Biochemist: The target is the type 3 secretion system pilotin from Pseudomonas aeruginosa: QPAPMSPKVTVGGSVGGVSLQARQAQLRLRLYAVVQGRMQTIAERRYRVSGLPLRYAFDLEVDRLEGEALYLRTELSWVGVAAVQASAWQQVAAGVDERVRLVRRDCFPNCTAARPEERSGND

The starting antibody Fv, with heavy (HC) and light (LC) chains each numbered sequentially, is: VH: QVQLVQSGAEVKKPGASVKVSCKASGYTFTNGIIHWVRQAPGQGLEWMGRIHPAVGKAKYAPRLQDRVTMTRDTSTSTVYMELSSLRSEDTAVYYCARTRIGGTDFYWGQGTTVTVSS VL: DVVMTQSPLSLPVTLGQPASISCKSSQSLELEGVGNFLHWFQQRPGQSPRRLIYKASNRDSGVPDRFSGSGSGTDFTLKISRVEAEDVGVYYCMQNLRLPLTFGQGTRLEIK

A model of the two together, with the target as the first chain:
Amino acid sequence: QPAPMSPKVTVGGSVGGVSLQARQAQLRLRLYAVVQGRMQTIAERRYRVSGLPLRYAFDLEVDRLEGEALYLRTELSWVGVAAVQASAWQQVAAGVDERVRLVRRDCFPNCTAARPEERSGND
Amino acid sequence: QVQLVQSGAEVKKPGASVKVSCKASGYTFTNGIIHWVRQAPGQGLEWMGRIHPAVGKAKYAPRLQDRVTMTRDTSTSTVYMELSSLRSEDTAVYYCARTRIGGTDFYWGQGTTVTVSS
Amino acid sequence: DVVMTQSPLSLPVTLGQPASISCKSSQSLELEGVGNFLHWFQQRPGQSPRRLIYKASNRDSGVPDRFSGSGSGTDFTLKISRVEAEDVGVYYCMQNLRLPLTFGQGTRLEIK
């Protein structure tokens, strides 16, 4: 039997919580699933923005979802500057307007060093 | 408002099967996951499995996987749990509960009493 | 399977006094940087369960502030600062880090 068409569900909402003050920025959104005690990256979206809030969406194939929980990491950086300026981390669910409120780093808006803040699940 | 309404009480003999229904309303049926949890008299909660109604795929607790089947009918927003080869120890209240895909926000049905006796 | 062990299993409490319920898991429920996949449910007599606390310490909407959760890893605690008559029922911890989902045995809280 050929593989069936997979229905999709949407995880999405808005990103806000900081002022870009007319600067160009990139938002990187990574979606993770928790599968048997481990984190797995399952999707990524990137947006170039000059203002917030931003509307974002992930369309996910349901039959490929193995985990019981979904988490979203959102990172803001200025165009041309690799360092993350603000970020957020939160559980998300389908069918909910998931608001992301970015939290500024202490060095905002002048962060120059990348900070290790990403963790995959154990094992 | 989320509602999960379950079918009525059942009395069964050992060796029979039972099929309990759970009709969902107040949310987009395909954005949810339906879990089944049972509770024997005077005892705790036992997770039986869950189904993704969008695709009809289920995962079952290993203890029960040989005897339990979960299905759905998207046209009526209803999930079914069927337990076969019933034994007296299957006497319990059977609950359906919904979480959103990705979430852990359990919303419970009212429960269905299944009594298995000679 | 992750085994969830609650103590005590029976907890008689005088009205207005505090109550404390322990839950221990056979495996860590913590993912570093994410939190603890441990949740508390209340089941009042004759009713369906209701979630009280999620992710170890977060109170669900509509849950009175006398309920609090704490702990991490394998050791978790539910506290009620002042027990009220409506708190009678059975309390369960549950983990959802791994399938199958598993519950503690339950702690029956009653007014003595």

Structural biologist: All the structures and binding outcomes here are computer predictions, not measurements.

Biochemist: What does HC Arg100Leu + LC Gly33Glu + LC Leu99Ile do?

Structural biologist: It ranks slightly higher and becomes the parent for further mutations. LC Glu33 keeps the backbone hydrogen bond to target Trp89 and adds a salt bridge to target Arg73. HC Leu100 still touches target Ala93 but loses Val96, while LC Ile99 preserves leucine's contacts. The charge pair may help, though its effect isn't isolated.

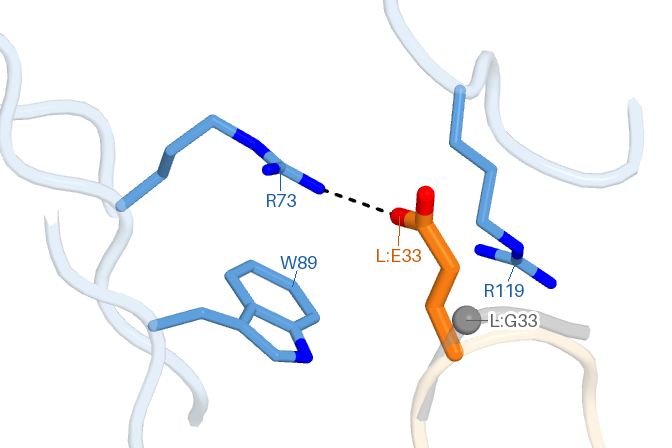
LC Gly33Glu near target Arg73 and Trp89, with the old residue gray, the new orange and the target blue. In every panel, a dashed line is a polar contact in that particular model; the text follows the consensus of the predictions, so the two can differ.

Biochemist: How about HC Ile101Val + LC Glu32Pro + LC Glu33Gly?

Structural biologist: Predicted binding is weaker, so the parent stays. The shorter HC Val101 keeps its backbone bond to target Ala94 but no longer reaches Val9. Both new LC residues make backbone bonds to target Arg119, yet the Arg73 salt bridge goes, as do LC hydrogen bonds to target Gln36 and Gly37.

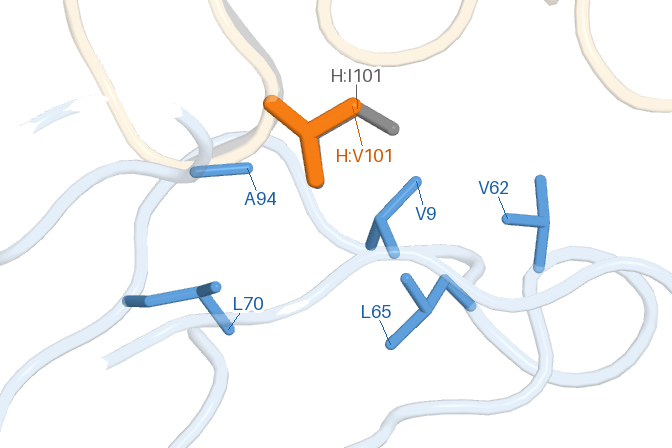
HC Ile101Val with target Val9, Leu70 and Ala94.

Biochemist: And HC Ile101Met + LC Leu97Ser + LC Arg98Asp?

Structural biologist: That candidate scores far below the parent. Methionine adds contacts with target Val62 and Leu65, but the two LC positions let go of target Gly37 and Gln36. HC Arg50 also loses its salt bridge to target Glu68. The extra hydrophobic contact apparently cannot compensate.

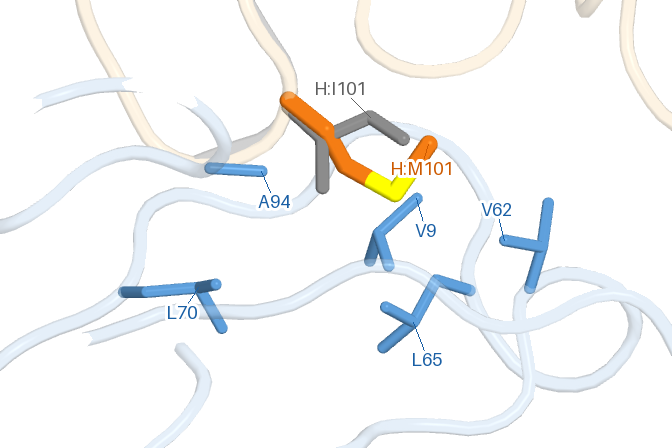
HC Ile101Met among target Val9, Val62 and Leu65.

Biochemist: What happens with LC Leu31Tyr alone?

Structural biologist: It is predicted to bind far worse. Leucine rests against target Val34, whereas tyrosine lies along target Gly37, Arg38 and Met39. Elsewhere, HC Arg50 loses target Glu68 and HC Ile101 loses target Val9, suggesting that the bulky ring shifts how the whole antibody sits.

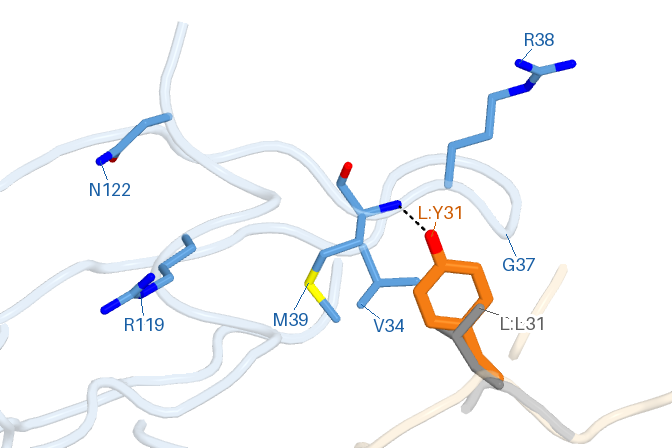
LC Leu31Tyr beside target Val34, Gly37, Arg38 and Met39.

Biochemist: And LC Arg98Thr?

Structural biologist: It ranks about level and isn't kept. Threonine still touches target Gln36 but lacks arginine's hydrogen bond to that residue's backbone. Perhaps the bond matters little, or a new salt bridge from HC Lys57 to target Asp63 offsets it.

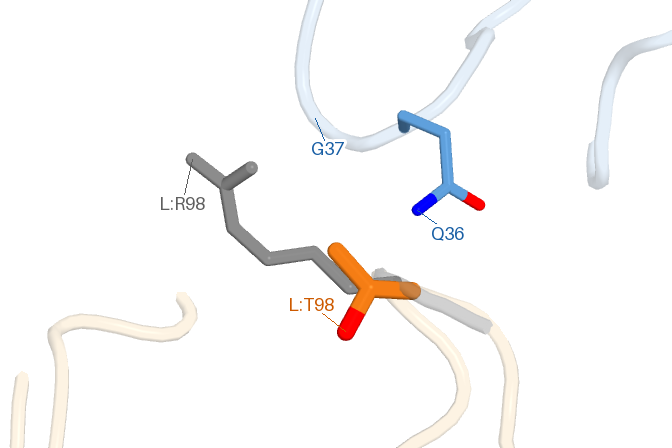
LC Arg98Thr with target Gln36 and Gly37.

Biochemist: What about HC His52Arg + HC Val55Asn + HC Asp105Arg?

Structural biologist: Predicted binding is stronger, making this the new parent. Where histidine leans on target Val62, HC Arg52 forms a salt bridge with target Glu68 and hydrogen bonds to the backbone of Leu65 and Gly67. HC Asn55 stays against target Val62 and hydrogen-bonds to Asp63. HC position 105 has no steady contact before or after. Hydrogen-bond donors plausibly suit this acidic stretch, though no single mutation can take the credit.

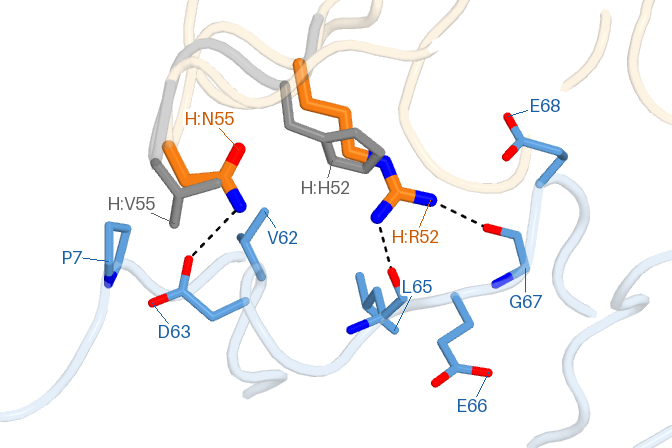
HC His52Arg + HC Val55Asn along target Val62, Asp63, Leu65, Gly67 and Glu68.

Biochemist: How does HC Ala54Ser + HC Gly102Tyr + LC Glu33Asp fare?

Structural biologist: It ranks lower. HC Gly102 bonds backbone to backbone with target Glu68 and Leu70, and tyrosine trades those bonds for side-chain contacts, possibly because it prevents such a close approach. The shorter LC Asp33 loses target Arg73, and HC Ser54 touches target Pro7 instead of Val62.

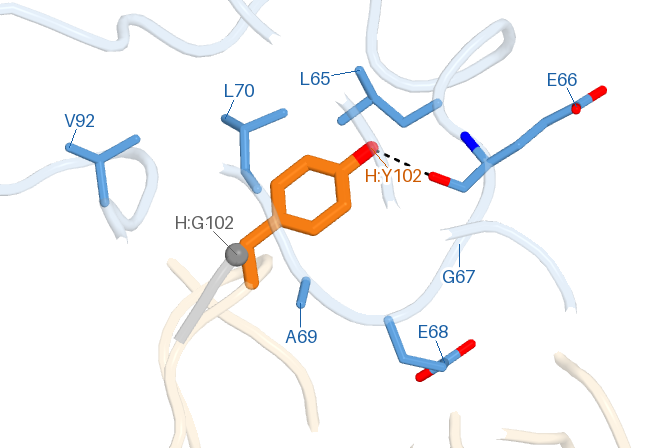
HC Gly102Tyr beside target Leu65 through Leu70.

Biochemist: What does LC Arg98Asp do by itself?

Structural biologist: Predicted binding is essentially unchanged, and the parent stands. Contact with target Gln36 disappears and the charge reverses, so the arginine looks dispensable. The earlier large drop involving this mutation may therefore owe more to its companions, although the parent differs.

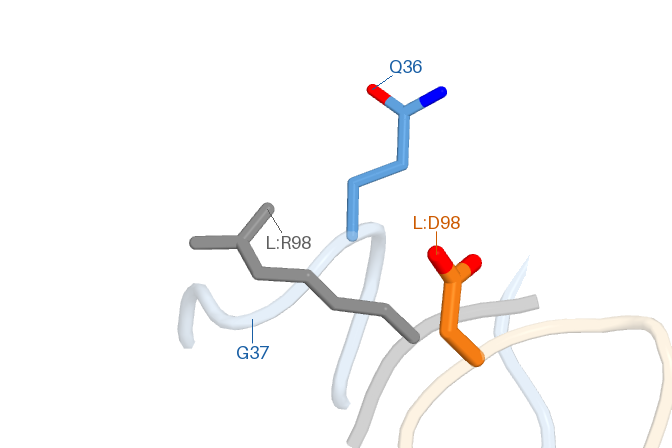
LC Arg98Asp near target Gln36 and Gly37.

Biochemist: And HC Ala54Trp + LC Phe37Met + LC Ile99Thr?

Structural biologist: This is expected to be a much weaker binder. Tryptophan adds contacts with target Pro7 and Asp63, but LC Met37 touches target Tyr71 instead of Val34, and LC Thr99 leaves target Glu68. The HC Arg50 salt bridge breaks too. Extra bulk on one chain and poorer hydrophobic fit on the other could both contribute.

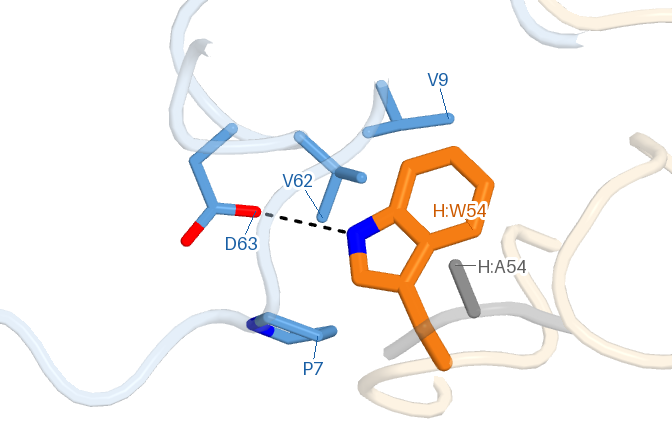
HC Ala54Trp with target Pro7, Val62 and Asp63.

Biochemist: What about LC Glu33His + LC Leu97His + LC Arg98Ser?

Structural biologist: It scores on a par with the parent and isn't adopted. LC His33 keeps the backbone bond to target Trp89 without the Arg73 salt bridge, LC His97 only grazes target Gly37, and LC Ser98 releases target Gln36. None of those lost contacts seems essential here.

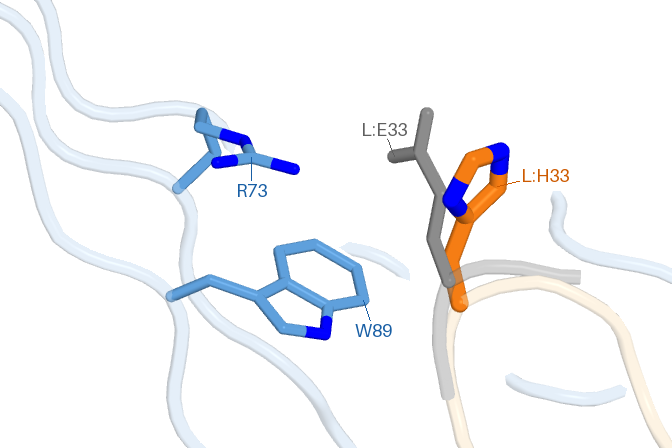
LC Glu33His beside target Arg73 and Trp89.

Biochemist: How does HC Ala54Val + LC Lys55Phe + LC Arg98Ser compare?

Structural biologist: It is predicted to bind worse. Phenylalanine lies against target Tyr71 and Gln91 but cannot donate lysine's hydrogen bond to Tyr71. HC Val54 reaches target Pro7 while neighbouring HC Asn55 loses target Val62. LC Ser98 again releases target Gln36, but that position's tolerance makes the other mutations likelier causes.

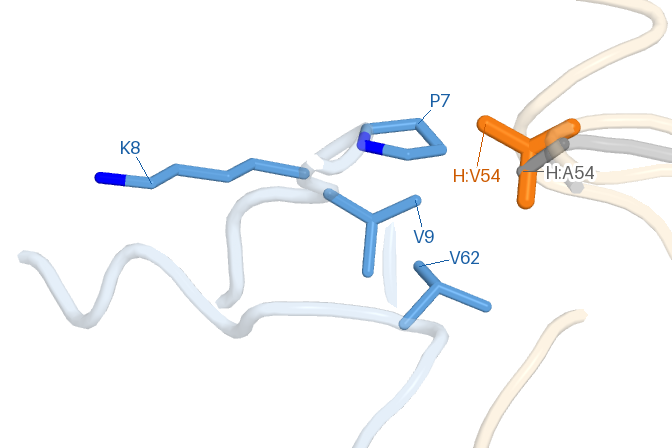
HC Ala54Val near target Pro7 and Val62.

Biochemist: And HC Asn31Val + LC Leu31Ile + LC Lys55Phe?

Structural biologist: This candidate ranks slightly lower. The hydrogen bond to target Tyr71 goes again, and LC Ile31 keeps target Val34 and Gly37 but loses Met39. HC Val31 adds hydrophobic contact with target Val9, which may soften those losses.

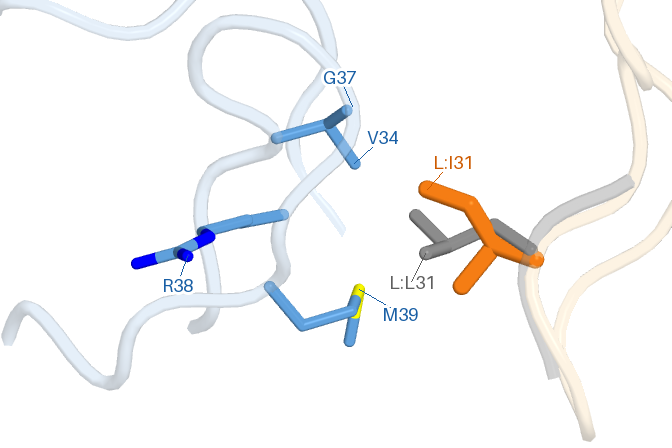
LC Leu31Ile with target Val34, Gly37 and Met39.

Biochemist: What comes of HC Asn31Asp + HC Ala54Leu + HC Ile101Val?

Structural biologist: Predicted binding is far weaker. HC Asp31 draws away from target Ala94 and Gly95, HC Val101 again misses target Val9, and HC Gly102 loses its backbone bond to target Leu70. HC Leu54 gains target Pro7, but the heavy-chain loops seem less well seated overall.

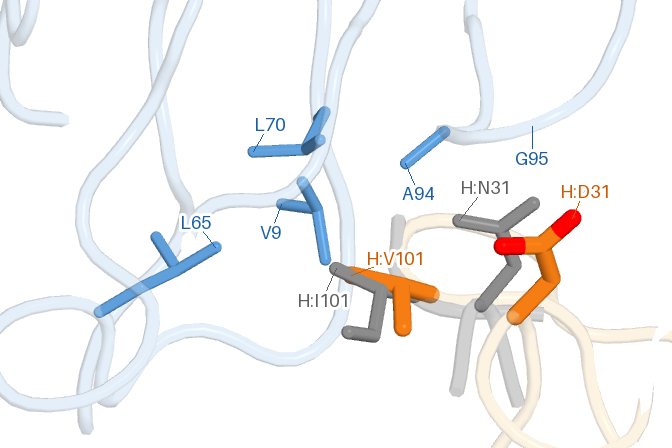
HC Ile101Val + HC Asn31Asp with target Val9, Leu70, Ala94 and Gly95.

Biochemist: How about HC Asn31Ser + HC Leu100Phe + LC Ile99Ser?

Structural biologist: It ranks much lower than the parent. HC Ser31 only brushes target Ala94 and Gly95, and HC Phe100 contacts target Val96 instead of Ala93. LC Ser99 retains the backbone bond to target Gln36 but loses Glu68. As with threonine, a small polar side chain may fill that spot poorly, though neither is tested alone.

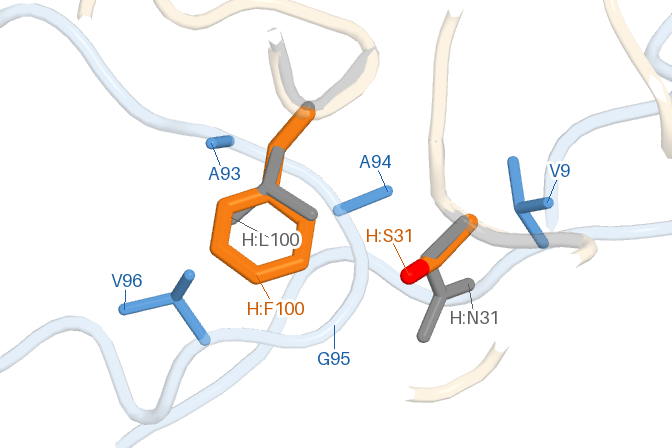
HC Leu100Phe + HC Asn31Ser near target Val9 and Ala93 through Val96.

Biochemist: And HC Thr104Asp?

Structural biologist: It scores above the parent and replaces it. Threonine and aspartate both only skim target Gln91, so direct contact doesn't explain the gain. LC Lys55 does acquire a hydrogen bond to target Gln91, and the new negative charge might help position that lysine.

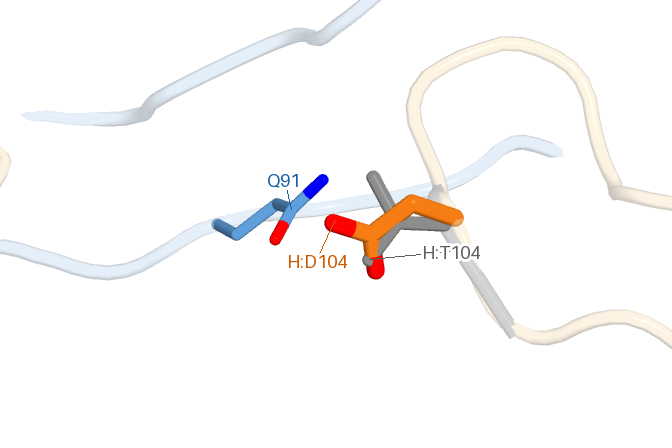
HC Thr104Asp beside target Gln91.

Biochemist: Which candidate is best overall?

Structural biologist: That one, which is predicted to bind far better than the start. It carries HC His52Arg + Val55Asn + Arg100Leu + Thr104Asp + Asp105Arg and LC Gly33Glu + Leu99Ile: VH: QVQLVQSGAEVKKPGASVKVSCKASGYTFTNGIIHWVRQAPGQGLEWMGRIRPANGKAKYAPRLQDRVTMTRDTSTSTVYMELSSLRSEDTAVYYCARTLIGGDRFYWGQGTTVTVSS VL: DVVMTQSPLSLPVTLGQPASISCKSSQSLELEEVGNFLHWFQQRPGQSPRRLIYKASNRDSGVPDRFSGSGSGTDFTLKISRVEAEDVGVYYCMQNLRIPLTFGQGTRLEIK

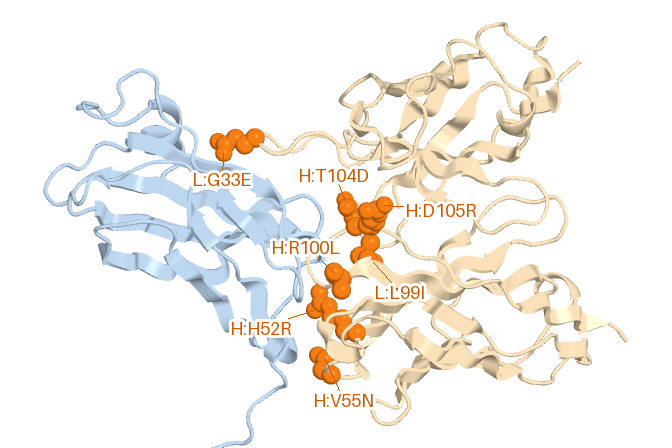
The final complex, with the target pale blue, the binder pale orange and side chains that differ from the start as orange spheres.

Biochemist: So what does this target want from a binder?

Structural biologist: The predictions favor positive charges and hydrogen-bond donors facing target Asp63 through Glu68, supplied by HC Arg50, Arg52 and Asn55. They also favor HC Ile101 reaching target Val9, HC Gly102 pairing with the target strand, and aspartate at HC 104. On the light chain, they prefer medium-sized aliphatic residues at 31 and 99, against target Val34 and Glu68, and lysine at 55 for target Tyr71. LC 98 is permissive, and the LC Glu33 salt bridge appears optional.

The clearest thing to avoid is tyrosine at LC 31. Enlarging HC Ala54 or Gly102, shortening HC Ile101, replacing HC Asn31 or making LC 99 polar also looks unfavorable, though that evidence comes from combined mutations. Every candidate that loses the salt bridge between HC Arg50 and target Glu68 is predicted to bind far worse, whatever contacts it gains.